# Mutating a minibinder against xanthine phosphoribosyltransferase

The target was xanthine phosphoribosyltransferase from a Methylocystaceae bacterium.

Target sequence: MKYEMISWARFHQDCRLLAEKLNSLGSFSTLIAVTRGGLAPAAILARELDIRIVETIGIKSYEQETQRGAASVIKGLSGAIATRPVEEILVIDDLADTGTTAQALRRILPGATFVAPYVKPQGACFIDHFIAQFPQDVWIYFPWDTDQDSLYRAPLARKEGAGV

Starting binder: GPEATLTLRAGDDTYILIASRDDQARYAAVYREDENGDRELVNFVMMPIDASEEEFARFVAEHVLENIDLSGISQEELTALILDLVREVDAQ

Computed backbone of the complex, before any changes:
């Protein structure tokens, strides 16, 4: 099994590089973070791009054969977002793997700018700007999912069968 | 792009379901409209275009009824309404 570990230092540096690229391209007034993975890069981008209007959207991607490529929103967007100029909206996730999430969100927010620090080949065409591309078969371990002695540390609140 | 709209009422709340498609997928967005006309996105479904119209309509109906109490309509009835809407989109 191939994998890539992303340290906090690398993640921070890559998100700052992404912010630098975005700052050179235009002005964004609104940031939408795809939960949960998008929260960490959103914190960095919101600060670096001086964006104070930050909202979240929760979306589930399906991987079962009959529903493969399907997506549904589990936490939507407030009505206040509908009044924002869509061209000033930045949508951030941590990784575009298959791109299903970005594909769905482009329908909801046509004309918004979609970004992530990392992509895989299947997701890259749905992302406007990214910093690094990894092979499709590489498992990515983010710094909030790991610790010094393991590639993966389960969330503290998770109990067997509980979900979250 | 091609789209069609279905309005649903639940008590004092108005829900707007907008079905649409492109070459890749079918979409259904559900908004709750407040008294000021502002729309909150409360549900959204996307399914690949090679899935059947019936499968898509049933999937949408299930997600709507999990989150919205539309007393007086069964899942089968809502599925049929959504299927008609999908076919309206396809006819464009």
């Amino acid at each position: 099994m191939k994998y890539e570990m992303i340290s906090w230092a690398r993640f921070h540096q890559d998100c700052r590089l992404l912010a630098e690229k975005l700052n050179s391209l235009g002005s964004f007034s609104t940031l939408i973070a795809v939960t949960r993975g998008g929260l960490a890069p959103a914190a960095i981008l919101a600060r670096e791009l001086d964006i104070r209007i930050v909202e979240t959207i929760g979306i589930k991607s399906y991987e079962q054969e009959t529903q493969r490529g399907a997506a549904s929103v589990i936490k939507g967007l407030s009505g206040a977002i509908a009044t924002r100029p869509v061209e000033e909206i930045l949508v951030i996730d941590d990784l575009a793997d298959t791109g299903t999430t970005a594909q769905a969100l482009r329908r909801i927010l046509p004309g918004a700018t979609f970004v992530a620090p990392y992509v895989k080949p299947q997701g890259a065409c749905f992302i406007d700007h990214f910093i690094a591309q990894f092979p499709q078969d590489v498992w990515i371990y983010f710094p909030w999912d790991t610790d010094q002695d393991s590639l993966y540390r389960a969330p503290l609140a998770r109990k067997e069968g509980a979900g979250v | 792009g091609p789209e069609a709209t279905l309005t649903l009422r639940a008590g004092d709340d108005t829900y707007i379901l907008i079905a649409s498609r492109d070459d890749q997928a079918r979409y259904a967005a559900v908004y709750r409209e407040d008294e000021n006309g502002d729309r909150e996105l409360v549900n959204f479904v996307m399914m690949p275009i090679d899935a059947s119209e019936e499968e898509f309509a049933r999937f949408v109906a299930e997600h709507v009824l999990e989150n919205i109490d539309l007393s007086g309509i069964s899942q089968e009835e809502l599925t049929a309404l959504i299927l008609d809407l999908v076919r309206e989109v396809d006819a464009q």

All structures and effects here came from comparing computer predictions of the complex, and none was measured.

1. Y27P+L41P was predicted to destabilize the complex relative to the starting binder, which remained the reference (the best design so far). L41, on the binder's fourth strand, had made a backbone hydrogen bond with target L77 and rested against target I108, and P41 did neither. P27, on the third strand, still touched target R107, although binder S20 lost its hydrogen bond to that arginine. Proline has no backbone NH and fits strands poorly, so either mutation could have been responsible.

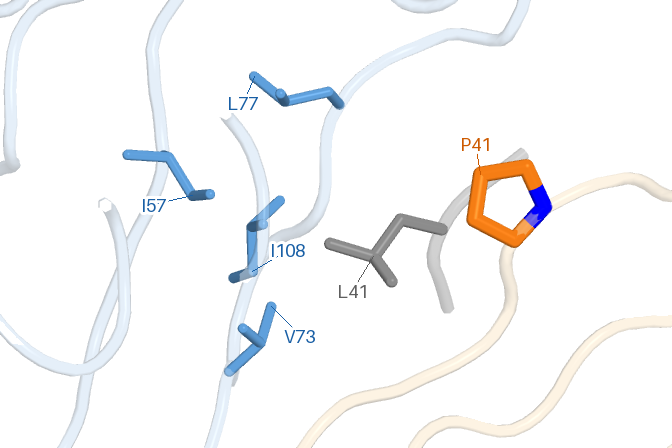
L41P is shown with the old side chain in gray, the new one in orange, and target I57, V73, L77 and I108 in blue. Here and below, any dashes link polar atoms that lie close in one sampled model; the text goes by what most predictions agree on, which may be fewer bonds.

2. With H63R, computed binding went up. The histidine, on the binder's first helix, had formed a hydrogen bond with target Y62, whereas the arginine lay against target S72. Its longer, more flexible side chain may have reached the target's strand well enough to outweigh the lost bond. This variant became the reference.

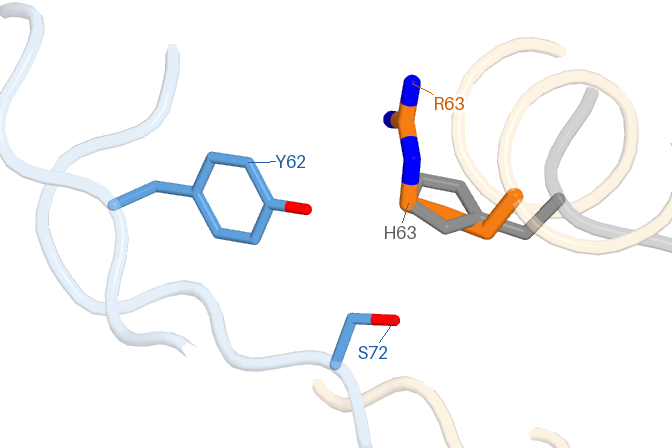
H63R is shown beside target Y62 and S72.

3. R21I+N67Q left predicted binding about the same. Binder position 21, on the second strand, only grazed target R107 as either arginine or isoleucine. On the first helix, the longer glutamine turned a marginal contact with target I74 into a hydrogen bond to its backbone. Such a bond may gain little when it replaces bonds to water. Neither mutation was kept.

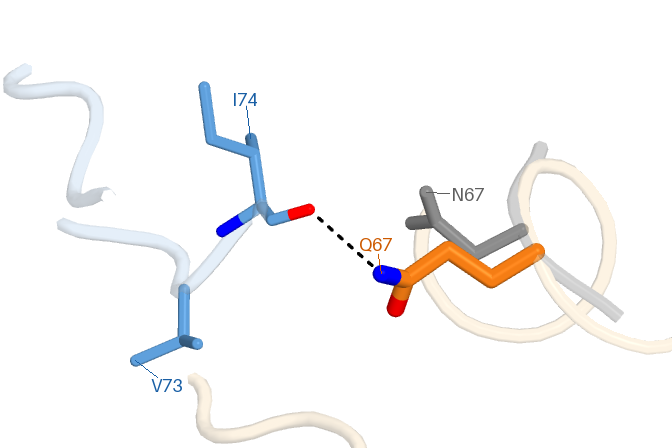
N67Q appears with target V73 and I74.

4. The predicted effect of N43A+F44Y, both on the fourth strand, was negative. Alanine gave up the asparagine's light contact with target S72 and V73. Tyrosine preserved the phenylalanine's contacts and added a hydrogen bond to the backbone of target A104. Elsewhere, binder R21 gained a backbone hydrogen bond to target R107, while binder L41 came away from target I108. The cost could have come from removing the asparagine or from fitting a hydroxyl into a largely nonpolar patch, and the pair was dropped.

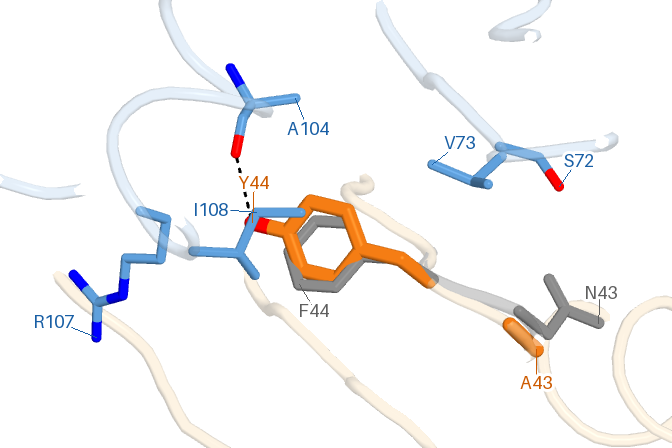
N43A+F44Y is shown among target S72, V73, A104, R107 and I108.

5. F59I was computed to be unfavorable. From the binder's first helix, the phenylalanine ring had nestled against target Y62, Q67 and A70. Isoleucine made no lasting contact there, and binder R63 also lost touch with target S72. Being hydrophobic was apparently not enough, and the site seemed to need the reach and flat face of the ring. The reference kept F59.

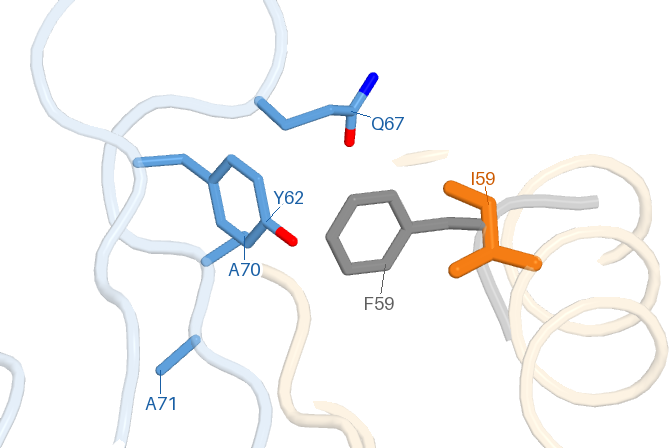
F59I is drawn with target Y62, Q67, A70 and A71.

6. F44A had essentially no predicted effect. Removing the ring ended this fourth-strand residue's contacts with target A104 and R107, but alanine still met target V73 and I108 and held the backbone hydrogen bond with V73. Meanwhile, binder L41 settled against target L77, and binder N43 bonded to the backbone of target V73. Backbone pairing probably mattered more here than bulk, with the neighbors perhaps compensating. The reference did not change.

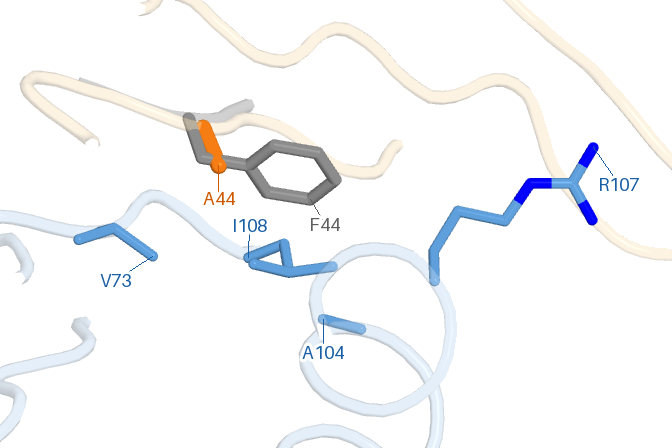
F44A is shown facing target V73, A104, R107 and I108.

7. Predicted binding was stronger with D34E+D38L. Neither aspartate had made steady contact with the target. Now E34, on the binder's third strand, formed a hydrogen bond to the backbone of target G79, and L38, on the fourth, leaned on target G79 and T83. A longer acid and a nonpolar side chain thus extended the interface onto a target helix, which plausibly explained the gain, though their shares could not be separated. Both joined H63R in the reference.

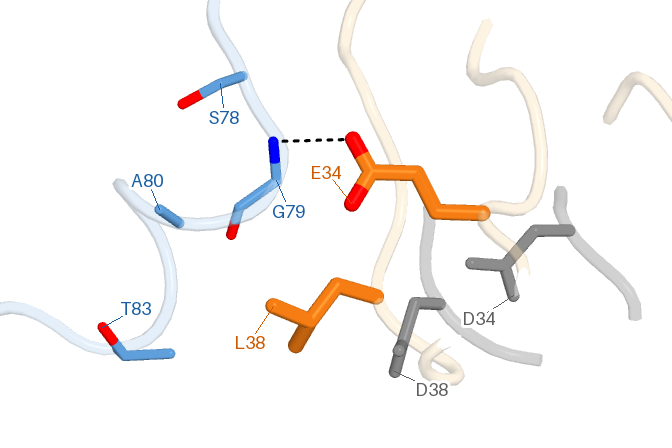
D34E+D38L appears next to target S78, G79, A80 and T83.

8. Q75R was computed to be neutral. This position, on the binder's second helix, did not engage the target with either side chain, so the added charge presumably had no partner across the interface. It was not carried forward.

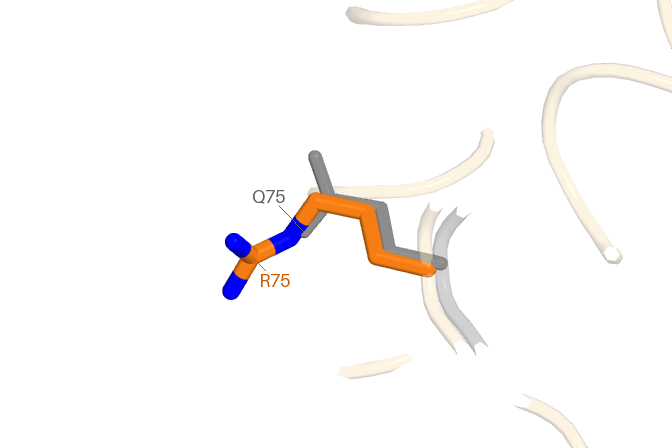
Q75R is shown with no target residue near enough to draw.

9. Computed binding went down with P48K. The proline, on the binder's fourth strand, had sat against target G69 and A70, and lysine kept only the contact with G69. A compact ring probably suited these small residues better than a long, charged chain did, and its rigidity may have helped too. P48 stayed.

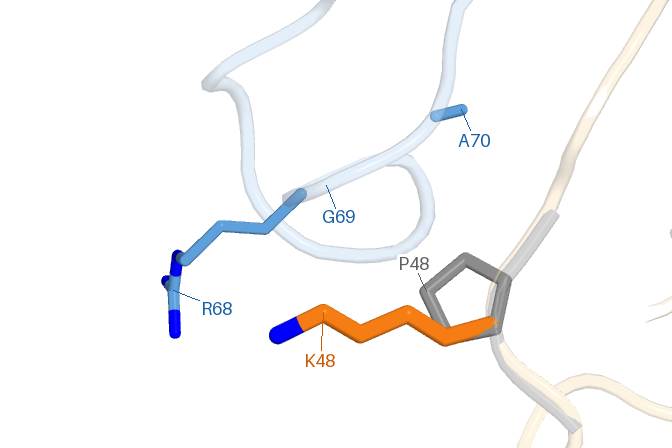
P48K is drawn alongside target R68, G69 and A70.

10. A28V+M46L was predicted to stabilize the complex. On the fourth strand, leucine retained the backbone hydrogen bond with target A71, while its side-chain contacts shifted from target Q103 and A104 to A104 and R107. Binder R63 picked up target Y62, although binder S20 lost its bond to target R107 and binder F44 drew away from target A104 and R107. Position 28, on the third strand, had no steady target contact before or after. Leucine may have fitted the target helix better, or valine, which favors strands, may have steadied the binder's sheet. The two entered the reference together.

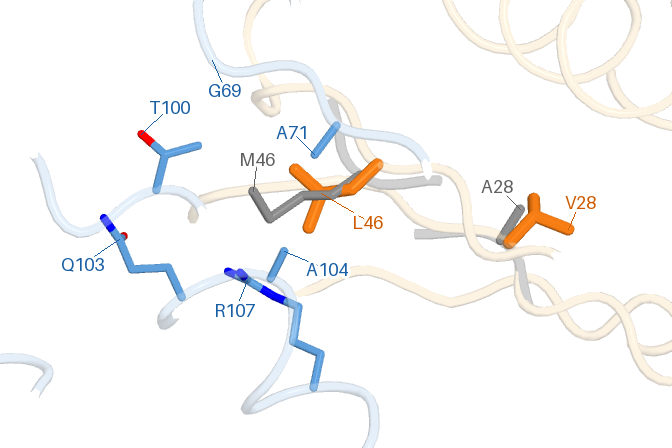
A28V+M46L is shown with target G69, A71, T100, Q103, A104 and R107.

11. Q24L+V42Q made little difference to computed binding. Binder position 24, in a loop, went from skimming target Q103 and R107 to skimming R107 alone. On the fourth strand, Q42 kept the valine's faint contact with target V73 and added one with G76. Binder L41 also gained target G76, while binder M47 lost target Q67. Both mutated sites seemed peripheral, and the reference stood.

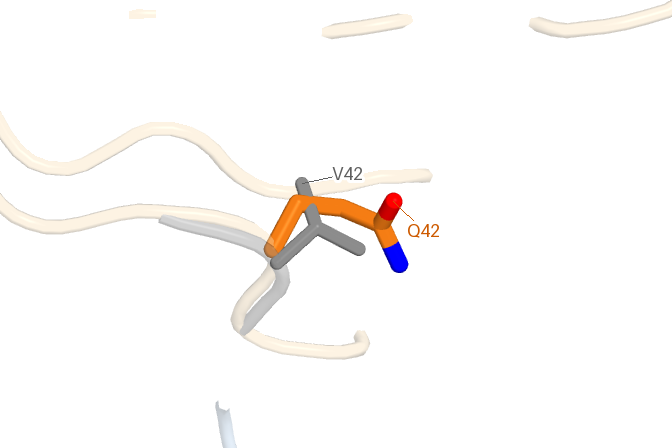
V42Q is seen close up, with no target residue within drawing range.

12. Predicted binding was weaker with E40H. The glutamate, on the fourth strand, had only brushed target L77, S78 and G79, whereas histidine pressed against L77 and S78. Binder F44 regained target R107, and binder L46 traded that arginine for target A70 and A71. These contacts did not explain the decline, and the variant was set aside.

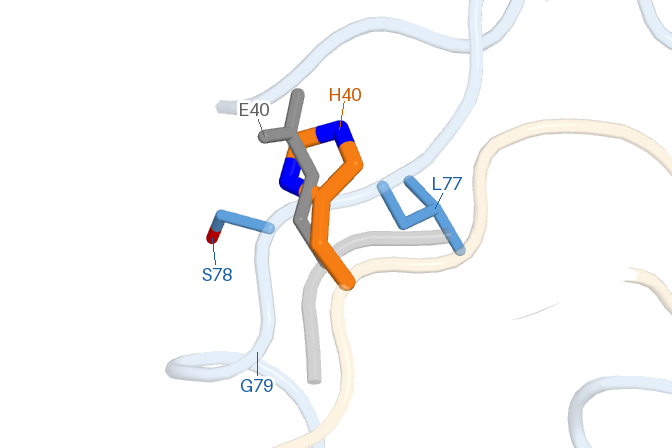
E40H is shown near target L77, S78 and G79.

13. For E40G+V42Q, the predicted effect was negligible. Glycine stayed in the same loose contact with target L77, S78 and G79 as glutamate had, and binder Q42 again lightly touched target V73 and G76. The acidic side chain therefore looked dispensable, suggesting that E40H had suffered from adding the ring more than from losing the charge. Neither mutation was adopted.

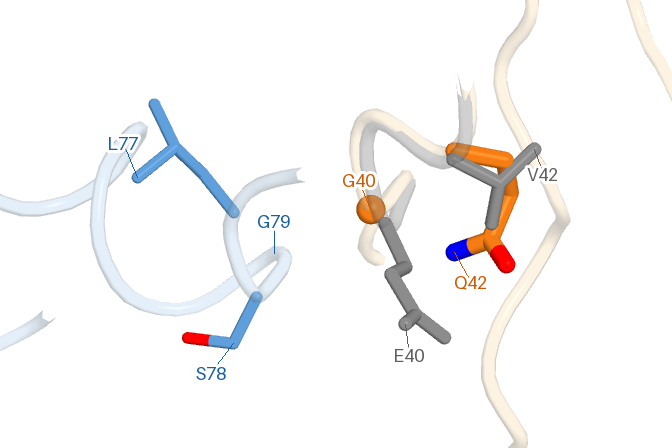
E40G+V42Q appears with target L77, S78 and G79.

14. E40P+L41V was computed to be strongly unfavorable. Neither fourth-strand position kept a steady hold on the target, so the leucine's backbone hydrogen bond with target L77 disappeared along with its packing against L77 and I108. Binder E34 and L38 also let go of the target helix. New contacts from binder N43 to target V73 and from binder L46 to target A71 did not compensate. Proline may have distorted the strand, or the shorter valine may have failed to anchor it. The reference was retained.

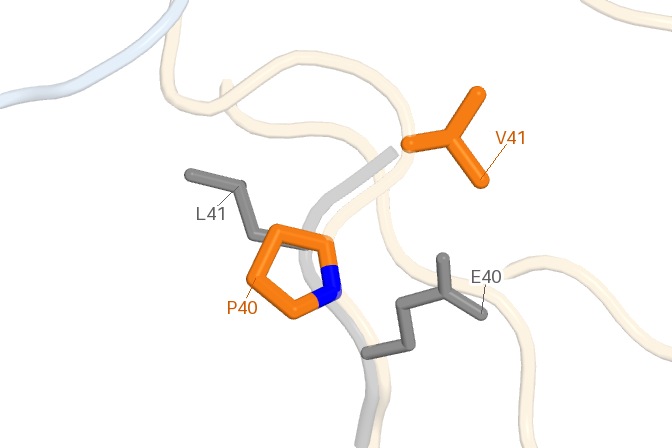
E40P+L41V is shown with the old binder overlaid on the new pose and no target residue close enough to draw.

15. With Y15F, predicted binding was practically unchanged. Neither ring engaged the target from this site on the binder's second strand, which probably explained why the hydroxyl mattered so little. Binder M47 lost contact with target Q67 at no evident cost. The mutation was not kept.

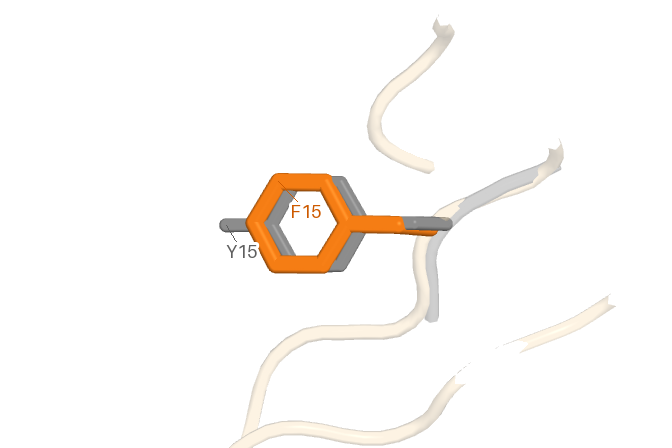
Y15F is drawn without target residues, as none lay close enough.

The best design was variant 10, which carried A28V+D34E+D38L+M46L+H63R. Its predicted binding was far stronger than the starting binder's, and its interface was modelled with confidence.

Final binder: GPEATLTLRAGDDTYILIASRDDQARYVAVYREEENGLRELVNFVLMPIDASEEEFARFVAERVLENIDLSGISQEELTALILDLVREVDAQ

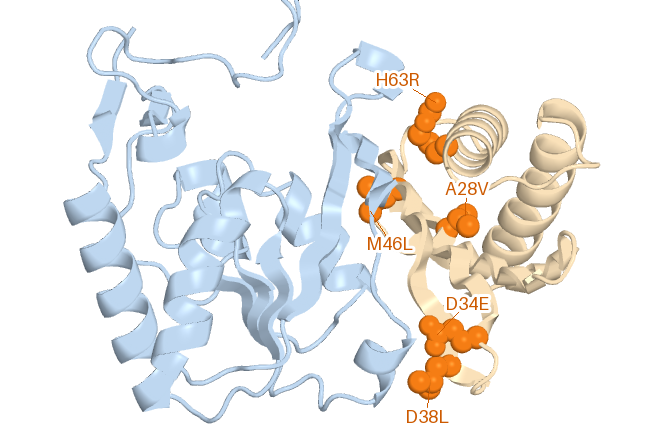
The final complex is shown with the target in pale blue, the binder in pale orange, and side chains that differ from the start as orange spheres.

Against this target, the predictions favored an interface built on the binder's fourth strand, with positions 41, 44 and 46 pairing backbone to backbone with target L77, V73 and A71. The best design had leucine at 41 and 46, while position 44 accepted either phenylalanine or alanine. Along the same strand, compact proline at 48 was preferred to lysine, and binder N43 supplied hydrogen bonds to target S72 and V73.

Around that strand, the predictions favored an aromatic ring at binder position 59, near target Y62, and a long arginine at 63. They also favored glutamate at 34 together with leucine at 38 against the target's G79 helix, and valine at 28 together with leucine at 46. Binder D22 formed a salt bridge with target R107 and binder Y27 lay against the same arginine, although neither was tested alone.

The predictions argued against isoleucine at binder position 59, histidine at 40 and the N43A+F44Y pair. They also argued against new prolines in the strands and against disturbing binder L41, two changes that always came together. An extra hydrogen bond or contact did not by itself ensure stronger predicted binding.